The target was a putative acetyltransferase from Bacillaceae, and the sequence used may cover only one domain of it. Its binding site combined a helical face bearing both aliphatic and polar side chains, a hydrophobic patch on nearby strands, and a stretch of strand and loop rich in charged residues.

Target sequence: MIKKIIEPSQIELDQIMNIWYQANCDAHDFINKRYWAERIEQVRELIPTATLYVFIKANEIVAFIGLAEHFIAGLFVKQQYRGQGIGQQLLQQAMRDQNSLELAVYCDNKQAVTFYQKNNFAIVEEKLDPAVEAMEYRMEWKR

The binder was a nanobody of 113 residues, which began as: QVQLQESGGGLVQAGGSLRLSCAASGNTSSIRFMGWYRQAPGKEREFVAAIWRNGNAGYADSVKGRFTISRDNAKNTVYLQMNSLKPEDTAVYYCASNLGSYWGQGTQVTVSS

This is the structural model for those sequences.
């Protein structure tokens, strides 16, 4: 079940932050885990400023997508719930409310790049993220 | 590349106000959000406020109600209006884009008692 959250509770925010940290560490073995750990507090303060859709299973948040207008700030699925179409459903929810979407994804995150390409996102730019010395794609989808 | 330039820091008495500015230049299309962070001597850098391109803004609990972040999209500039300043607000204030992909040089804010 997908739910829109405008102002997450502290419990909801705890669940979201745990997913954010674990998913980023899992997907980005080319980036030191310390990078993600050091940004937990910053991201915790930033997430309530985004539009949030969460996927709920058994009264638990198991995935979320964060949006800033047309920008996907992140799309994350708890490890044990991956491969069940949950990420696809969240992305389709974001697409329903928008005429276009954009995002950044590290080039070495091959699974995410493939996922977005299968969902009709196109790579429109490649540039270095100097914070981690890794190349990023900017990708776009238009209705 | 993105360059960030802060201005507006200085010395102010407690209860006073300051307005910080951060101008972005270069490849600004990569900026998803901009924000302010601060670092007091001997402390870790901490989040202050951030604003998305659409104008949605978030604040650390310590500054809510006293600080206001705003933006001028035409100038690629973000402002931090700091009111009711306290000695605890003394720090170097940094402008940053995204999750720290680009940082300014910092501007000193000193609040005397």
């Amino acid at each position: 079940m997908i739910k829109k959250i405008i102002e997450p509770s502290q419990i909801e925010l705890d669940q979201i932050m745990n997913i954010w940290y674990q998913a980023n560490c899992d997907a980005h073995d080319f980036i030191n885990k310390r990078y993600w750990a050091e940004r937990i507090e910053q991201v915790r303060e930033l997430i309530p400023t985004a539009t949030l859709y969460v996927f709920i299973k058994a009264n638990e948040i198991v995935a979320f997508i964060g949006l800033a207008e047309h920008f996907i700030a992140g799309l994350f699925v708890k490890q044990q719930y991956r491969g069940q179409g949950i990420g696809q459903q969240l992305l389709q929810q974001a697409m329903r409310d928008q005429n276009s979407l954009e995002l950044a994804v590290y080039c070495d995150n091959k699974q995410a790049v493939t996922f977005y390409q299968k969902n009709n996102f196109a790579i429109v730019e490649e540039k270095l993220d100097p914070a981690v010395e890794a190349m990023e794609y900017r990708m776009e989808w238009k209705r | 590349q993105v360059q960030l330039q802060e201005s507006g820091g200085g010395l102010v008495q407690a209860g006073g106000s300051l307005r910080l500015s951060c101008a972005a230049s270069g490849n600004t299309s990569s900026i998803r959000f901009m924000g302010w962070y601060r670092q007091a001597p001997g402390k870790e850098r901490e989040f202050v406020a951030a604003i998305w391109r659409n104008g949605n803004a978030g604040y650390a609990d310590s500054v809510k109600g006293r600080f206001t972040i705003s933006r001028d999209n035409a100038k690629n500039t973000v402002y931090l209006q700091m009111n009711s300043l306290k000695p605890e607000d003394t720090a170097v204030y940094y402008c940053a884009s995204n999750l720290g992909s680009y940082w300014g040089q910092g501007t000193q804010v000193t609040v005397s008692s």

Residues are numbered sequentially along each chain, without an antibody numbering scheme. All structures and outcomes came from computational prediction, and none was measured. Each candidate was made from the best design so far, called the baseline, and compared with it.

In the starting model, the binder's CDR1 reached the target's E125, K127, F71 and L46, while CDR2 lay against the target's L46, T49, A68 and A73. CDR3 spanned from the target's helical R39 to its loop at D129 and P130, and the binder's framework residues Y37 and F47 rested on the helical face.

The first candidate was G100->M + S101->H, in CDR3. The binder's G100 had grazed the target's A131, and S101 had made a hydrogen bond to the target's D129. Were this pair adopted, the prediction ran, the target would be held far more weakly. The variant could not be placed reliably, so its contacts were unknown. Added bulk or loss of the serine's hydrogen bond might have been responsible, but the replacements could not be judged separately.

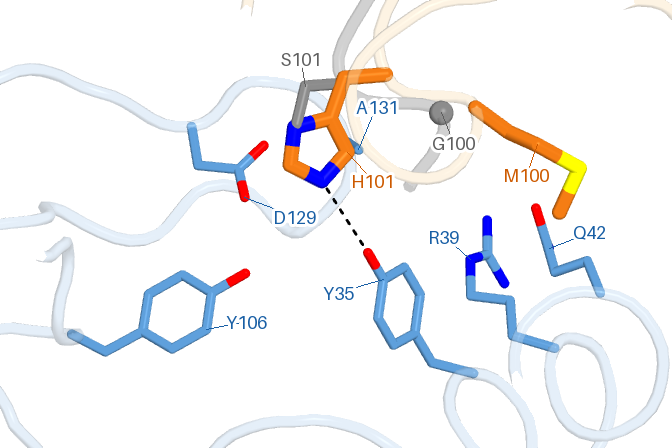
G100->M + S101->H is shown with old side chains in gray, new ones in orange and target residues, including R39, D129 and A131, in blue. Dashes in these pictures mark polar contacts in a single prediction; the description keeps to bonds found in a majority of the models.

W52->F altered a CDR2 tryptophan that had packed against the target's T49, A68 and A73 and hydrogen-bonded to T49. Its predicted effect on binding was detrimental, and no dependable pose emerged. Phenylalanine is aromatic too, but it is smaller and lacks the indole NH, so the position probably needed the broader ring, the hydrogen bond donor, or both.

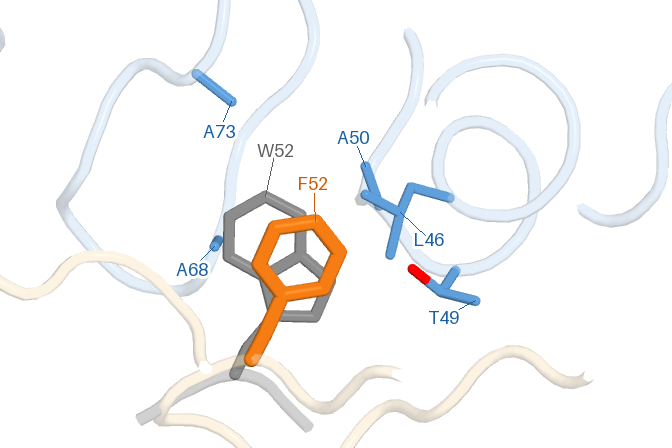
W52->F is shown with the target's L46, T49, A50, A68 and A73.

S29->V + G100->D changed two residues at the margin of the interface: S29 of CDR1 had brushed the target's E125 and K127, and G100 its A131. Computed binding strength seemed far lower than for the baseline. The model settled on no clear arrangement, leaving no contacts to explain the loss or to divide it between the replacements.

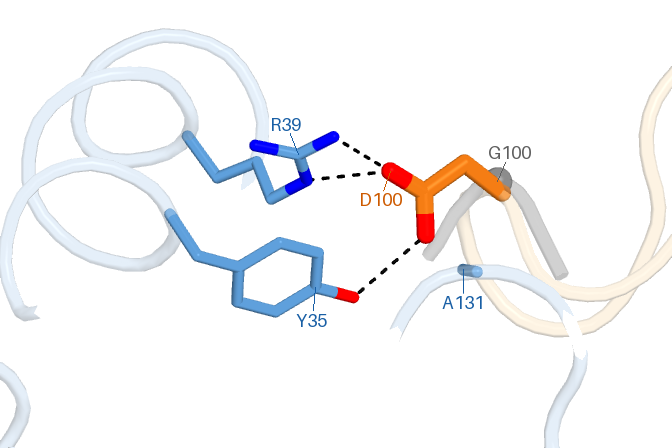
G100->D is shown with the target's Y35, R39 and A131.

A57->V enlarged a CDR2 residue that had only just reached the target's T49. With this replacement adopted, the target was expected to be held far more weakly. The pose was uncertain. Since the alanine had little contact to lose, one possibility was that a larger side chain disturbed the shape of CDR2.

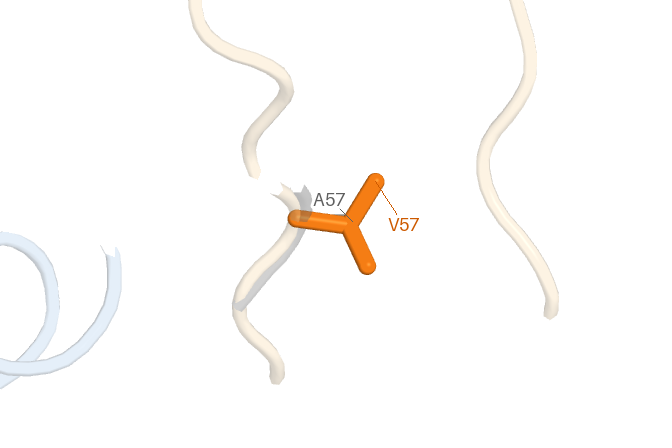
A57->V is laid onto the earlier design's pose, with no target residue close enough to be drawn.

G100->R + Y102->I replaced the CDR3 glycine near the target's A131 and the tyrosine that had rested on its P130. The modelled effect on binding was strongly detrimental, and the complex had no trustworthy geometry. Aromatic rings pack well on proline, so removing the tyrosine could have mattered, as could putting a long charged chain in place of glycine.

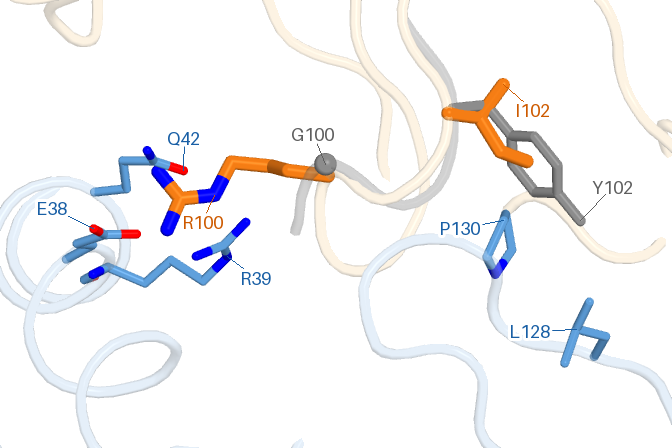
G100->R + Y102->I is laid onto the earlier design's pose, beside the target's E38, R39, Q42, L128 and P130.

S30->W exchanged a CDR1 serine that had lain against the target's K127. Predicted binding strength seemed higher than for the baseline, and the replacement was carried forward. W30 hydrogen-bonded to the target's E125 and spread across its strand residues E125, E126, K127, E136, Y137 and R138. Elsewhere, the binder's N56 came to rest on the target's T49, and its Y102 gained a hydrogen bond to the target's K127. Long charged side chains have nonpolar stems, and these probably offered the indole a surface that serine was too small to cover.

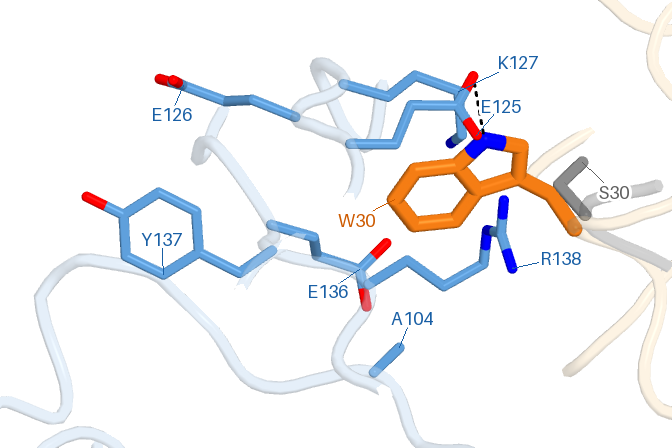
S30->W is shown with the target's A104, E125 to K127 and E136 to R138.

On the baseline now carrying W30, N54->L replaced a CDR2 asparagine that had leaned on the target's E69. Were it adopted, the target was predicted to be held about equally tightly, so it was not kept. Leucine touched the same glutamate, suggesting that this contact did not require an amide. The hydrogen bond from the binder's Y102 to the target's K127 disappeared without evident net cost.

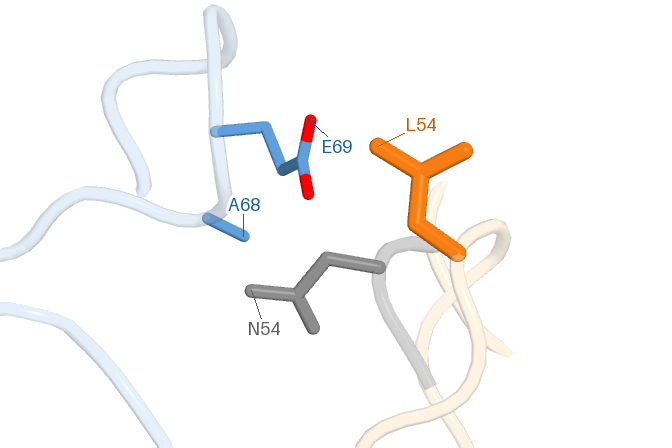
N54->L is shown with the target's A68 and E69.

S29->D put a negative charge where the binder's serine had skimmed the target's E125 and R138. The computed effect on binding was about neutral, and the baseline stood. D29 made only glancing contact with the target's R138 and formed no salt bridge, so the charge apparently found little to engage.

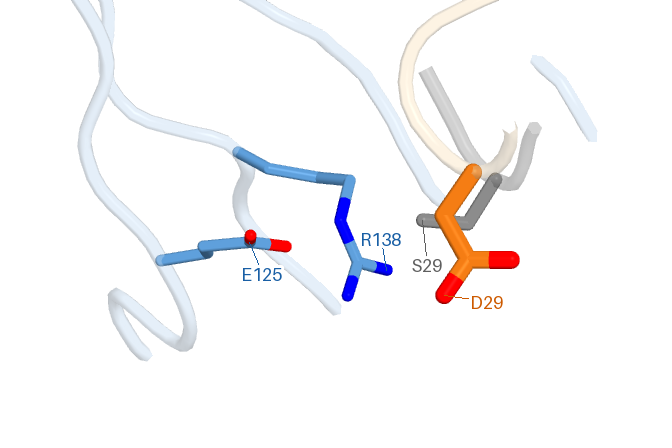
S29->D is shown with the target's E125 and R138.

W30->K replaced the indole that had covered the target's strands around K127 and Y137 and hydrogen-bonded to its E125. Modelled binding strength seemed far lower than for the baseline, and no reliable pose was found. Lysine might look suited to a surface with several glutamates, but taken with the original serine, this result suggested that broad, flat packing mattered more here than complementary charge.

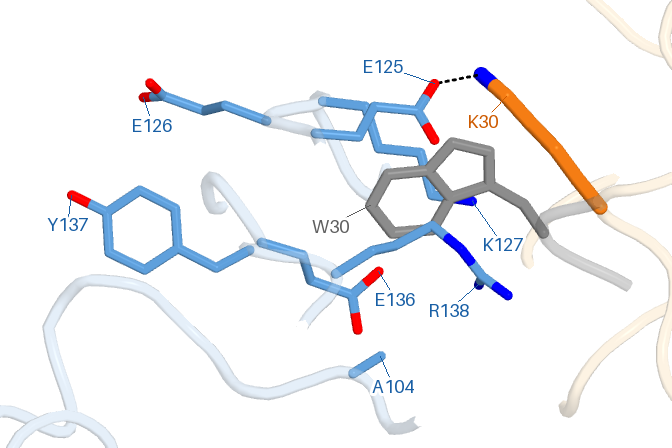
W30->K is shown with the target's A104, E125 to K127 and E136 to R138.

S101->E changed the CDR3 serine that had hydrogen-bonded to the target's D129. With it adopted, the target was predicted to be held more tightly, and E101 joined W30 in the baseline. The glutamate formed a salt bridge with the target's K127 and packed against its D129, while the binder's Y102 lost its hydrogen bond to that lysine. The new ion pair probably outweighed both this loss and repulsion from the target's nearby D129 and E136. An acidic neighborhood can accept another acid when a positive partner is within reach.

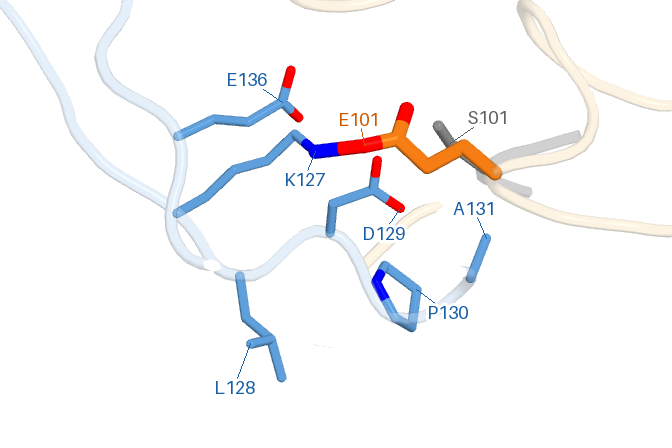
S101->E is shown with the target's K127 to A131 and E136.

L99->M varied a CDR3 residue that had packed against the target's R39 and made a backbone hydrogen bond to it. The predicted effect on binding was essentially neutral, and leucine stayed. Methionine preserved both interactions, presumably because the hydrogen bond did not depend on the side chain and the two residues offered similar nonpolar bulk.

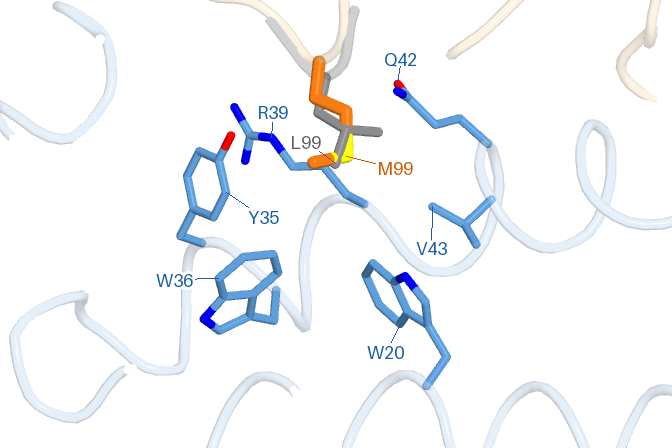
L99->M is shown with target residues including Y35, W36, R39, Q42 and V43.

S29->R + N56->K added positive charge to CDR1 and CDR2. S29 had scarcely reached the target's E125, while N56 had hydrogen-bonded to the backbone of the target's T49. Computed binding strength seemed higher than for the baseline, and both replacements were carried forward. R29 made a salt bridge with the target's E125, despite lying near its like-charged R138. K56 packed against the target's T49 in place of the hydrogen bond, and the binder's N98 gained a backbone hydrogen bond to the target's Q42. The salt bridge was a plausible contributor, but neither replacement was tested alone.

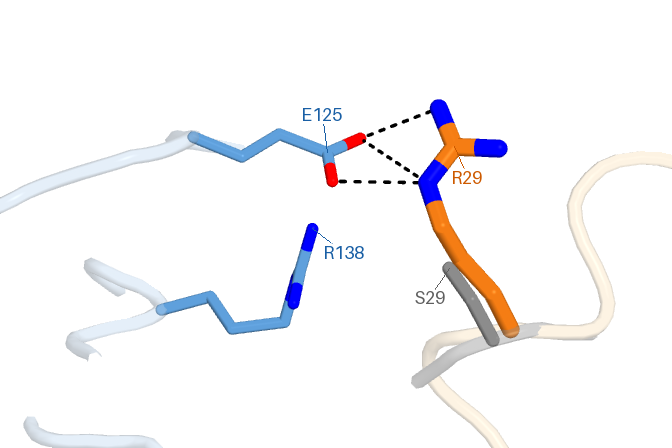
S29->R is shown with the target's E125 and R138.

G58->Q gave a side chain to a CDR2 glycine that had lightly touched the target's E45, L46 and T49. Were it adopted, the target was expected to be held far more weakly. The prediction left the binder's placement unresolved. Glycine may have allowed a close approach to the helix that a side chain obstructed.

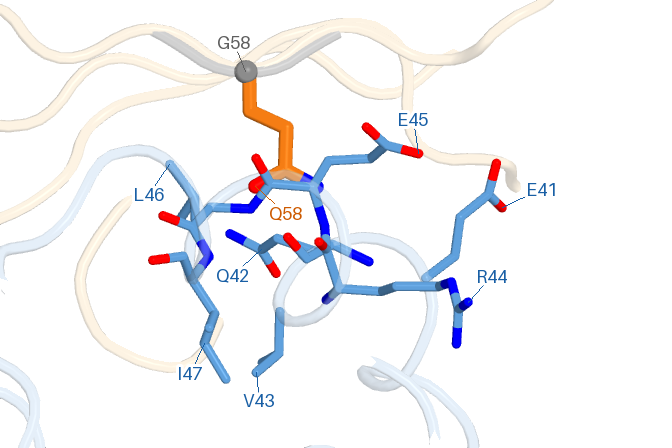
G58->Q is laid onto the earlier design's pose, beside the target's E41 to I47.

R32->Y + A57->W replaced a CDR1 arginine that had lain on the target's F71 and the CDR2 alanine at the edge of the target's T49. The predicted effect on binding was strongly detrimental. Y32 still met the target's F71, and also packed against and hydrogen-bonded to its E102, while W57 hardly engaged the target. The binder's R29 traded the target's E125 for E102 and E140, and W30 gained contact with the target's E102 but left its E126. These contacts did not readily explain so large a loss. The earlier A57->V result cast suspicion on bulk at position 57, without clearing Y32.

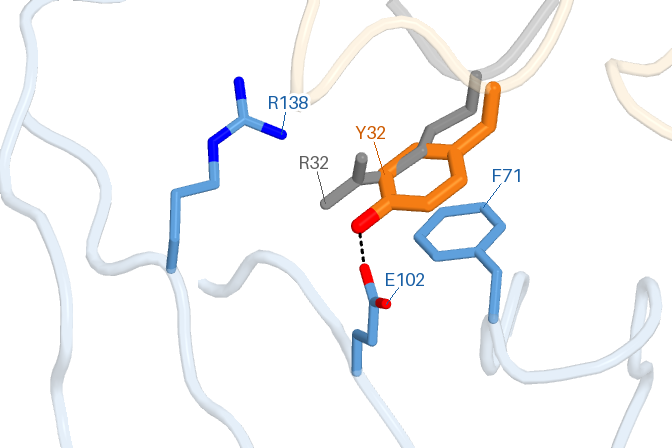
R32->Y is shown with the target's F71, E102 and R138.

F33->M exchanged a CDR1 ring that had rested on the target's L46. Modelled binding strength seemed roughly level with the baseline, which was retained. Methionine covered the same leucine, although the binder's W52 lost touch with it and N98 lost its backbone hydrogen bond to the target's Q42. Hydrophobic character seemed to matter more at position 33 than aromaticity.

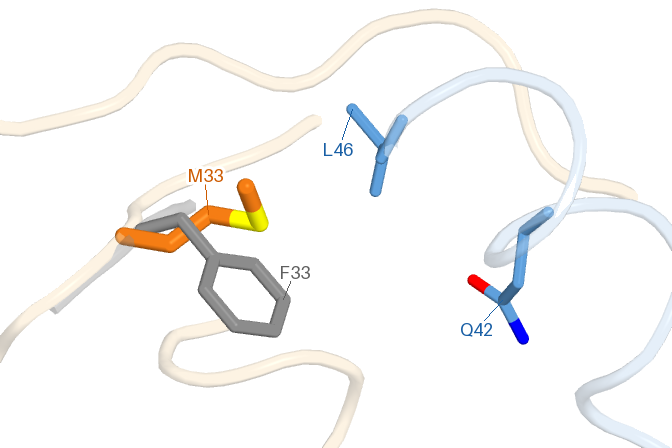
F33->M is shown with the target's Q42 and L46.

G58->L placed a nonpolar side chain where the binder's glycine had bordered the target's E45, L46 and T49. With it adopted, the target was predicted to be held far more weakly. L58 packed against the target's E45 and L46, but the binder's F47 and A50 lost their respective contacts with those residues, and W52 left the target's F71. New packing by the binder's W30 and L99 evidently did not compensate. Since glutamine had also fared badly, the likely problem was lack of room, whatever the polarity.

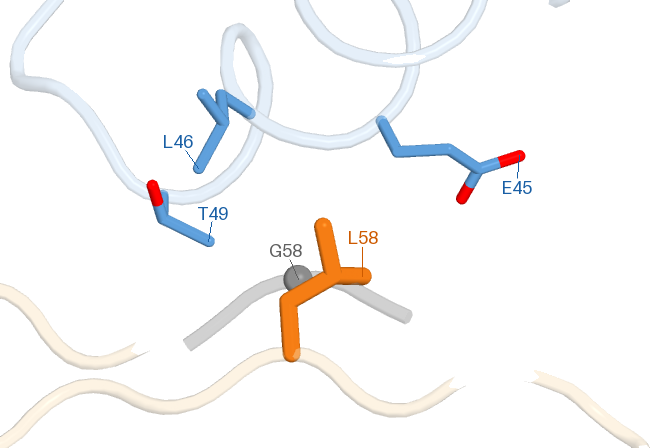
G58->L is shown with the target's E45, L46 and T49.

G100->I changed only the CDR3 glycine that had grazed the target's A131. Its computed effect on binding was detrimental. Isoleucine merely brushed the target's R39, Q42 and A131, while the binder's W30 gained contact with the target's A104. The loop may have needed a backbone conformation that favors glycine, an inference consistent with the paired candidates that had placed M, D or R here.

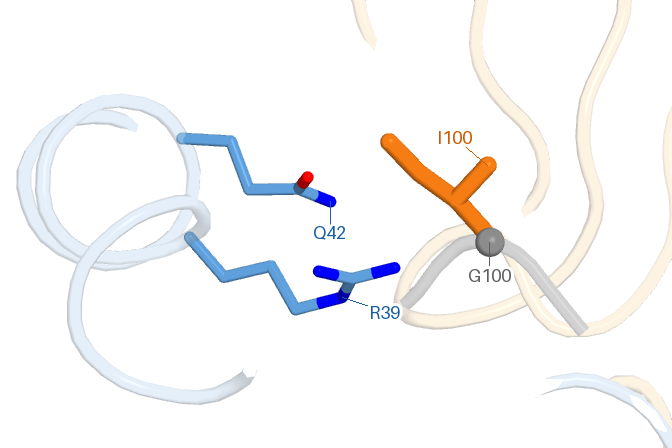
G100->I is shown with the target's R39 and Q42.

The best design overall carried S29->R + S30->W + N56->K + S101->E. It was predicted to bind far better than the starting nanobody, and its interface was modelled with confidence.

Final sequence: QVQLQESGGGLVQAGGSLRLSCAASGNTRWIRFMGWYRQAPGKEREFVAAIWRNGKAGYADSVKGRFTISRDNAKNTVYLQMNSLKPEDTAVYYCASNLGEYWGQGTQVTVSS

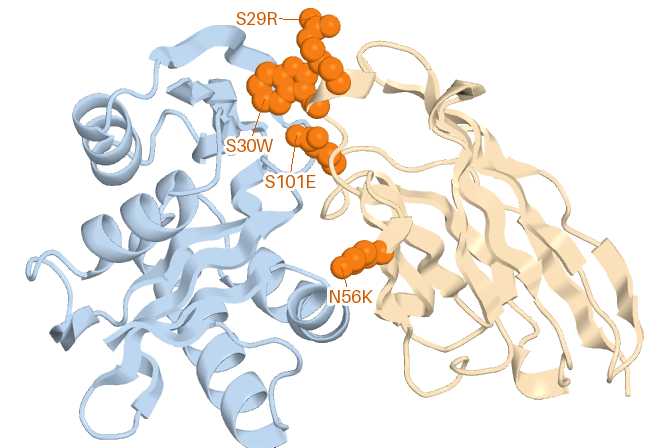
The whole final complex is shown with the target in pale blue, the binder in pale orange and the side chains that differ from the start as orange spheres.

Taken together, the predictions favored a binder anchored by large aromatic side chains: tryptophan at position 30 across the target's charged strands, and tryptophan at 52 against the target's L46, A68, F71 and A73, each also making a hydrogen bond. They favored glutamate at binder position 101, within reach of the target's K127. Arginine at 29, facing the target's E125, and lysine at 56, against its T49, were favored as a pair. The binder's Y37, F47 and K64 and the backbone of N98 and L99 supported the interface along the helical face. Methionine was tolerated at binder positions 33 and 99, as was leucine at 54.

The predictions argued against putting phenylalanine at binder position 52 or lysine at 30, and against enlarging the binder's A57, G58 or G100. Those small residues made little contact and so looked like room for growth, yet every candidate that enlarged one was predicted to bind more weakly.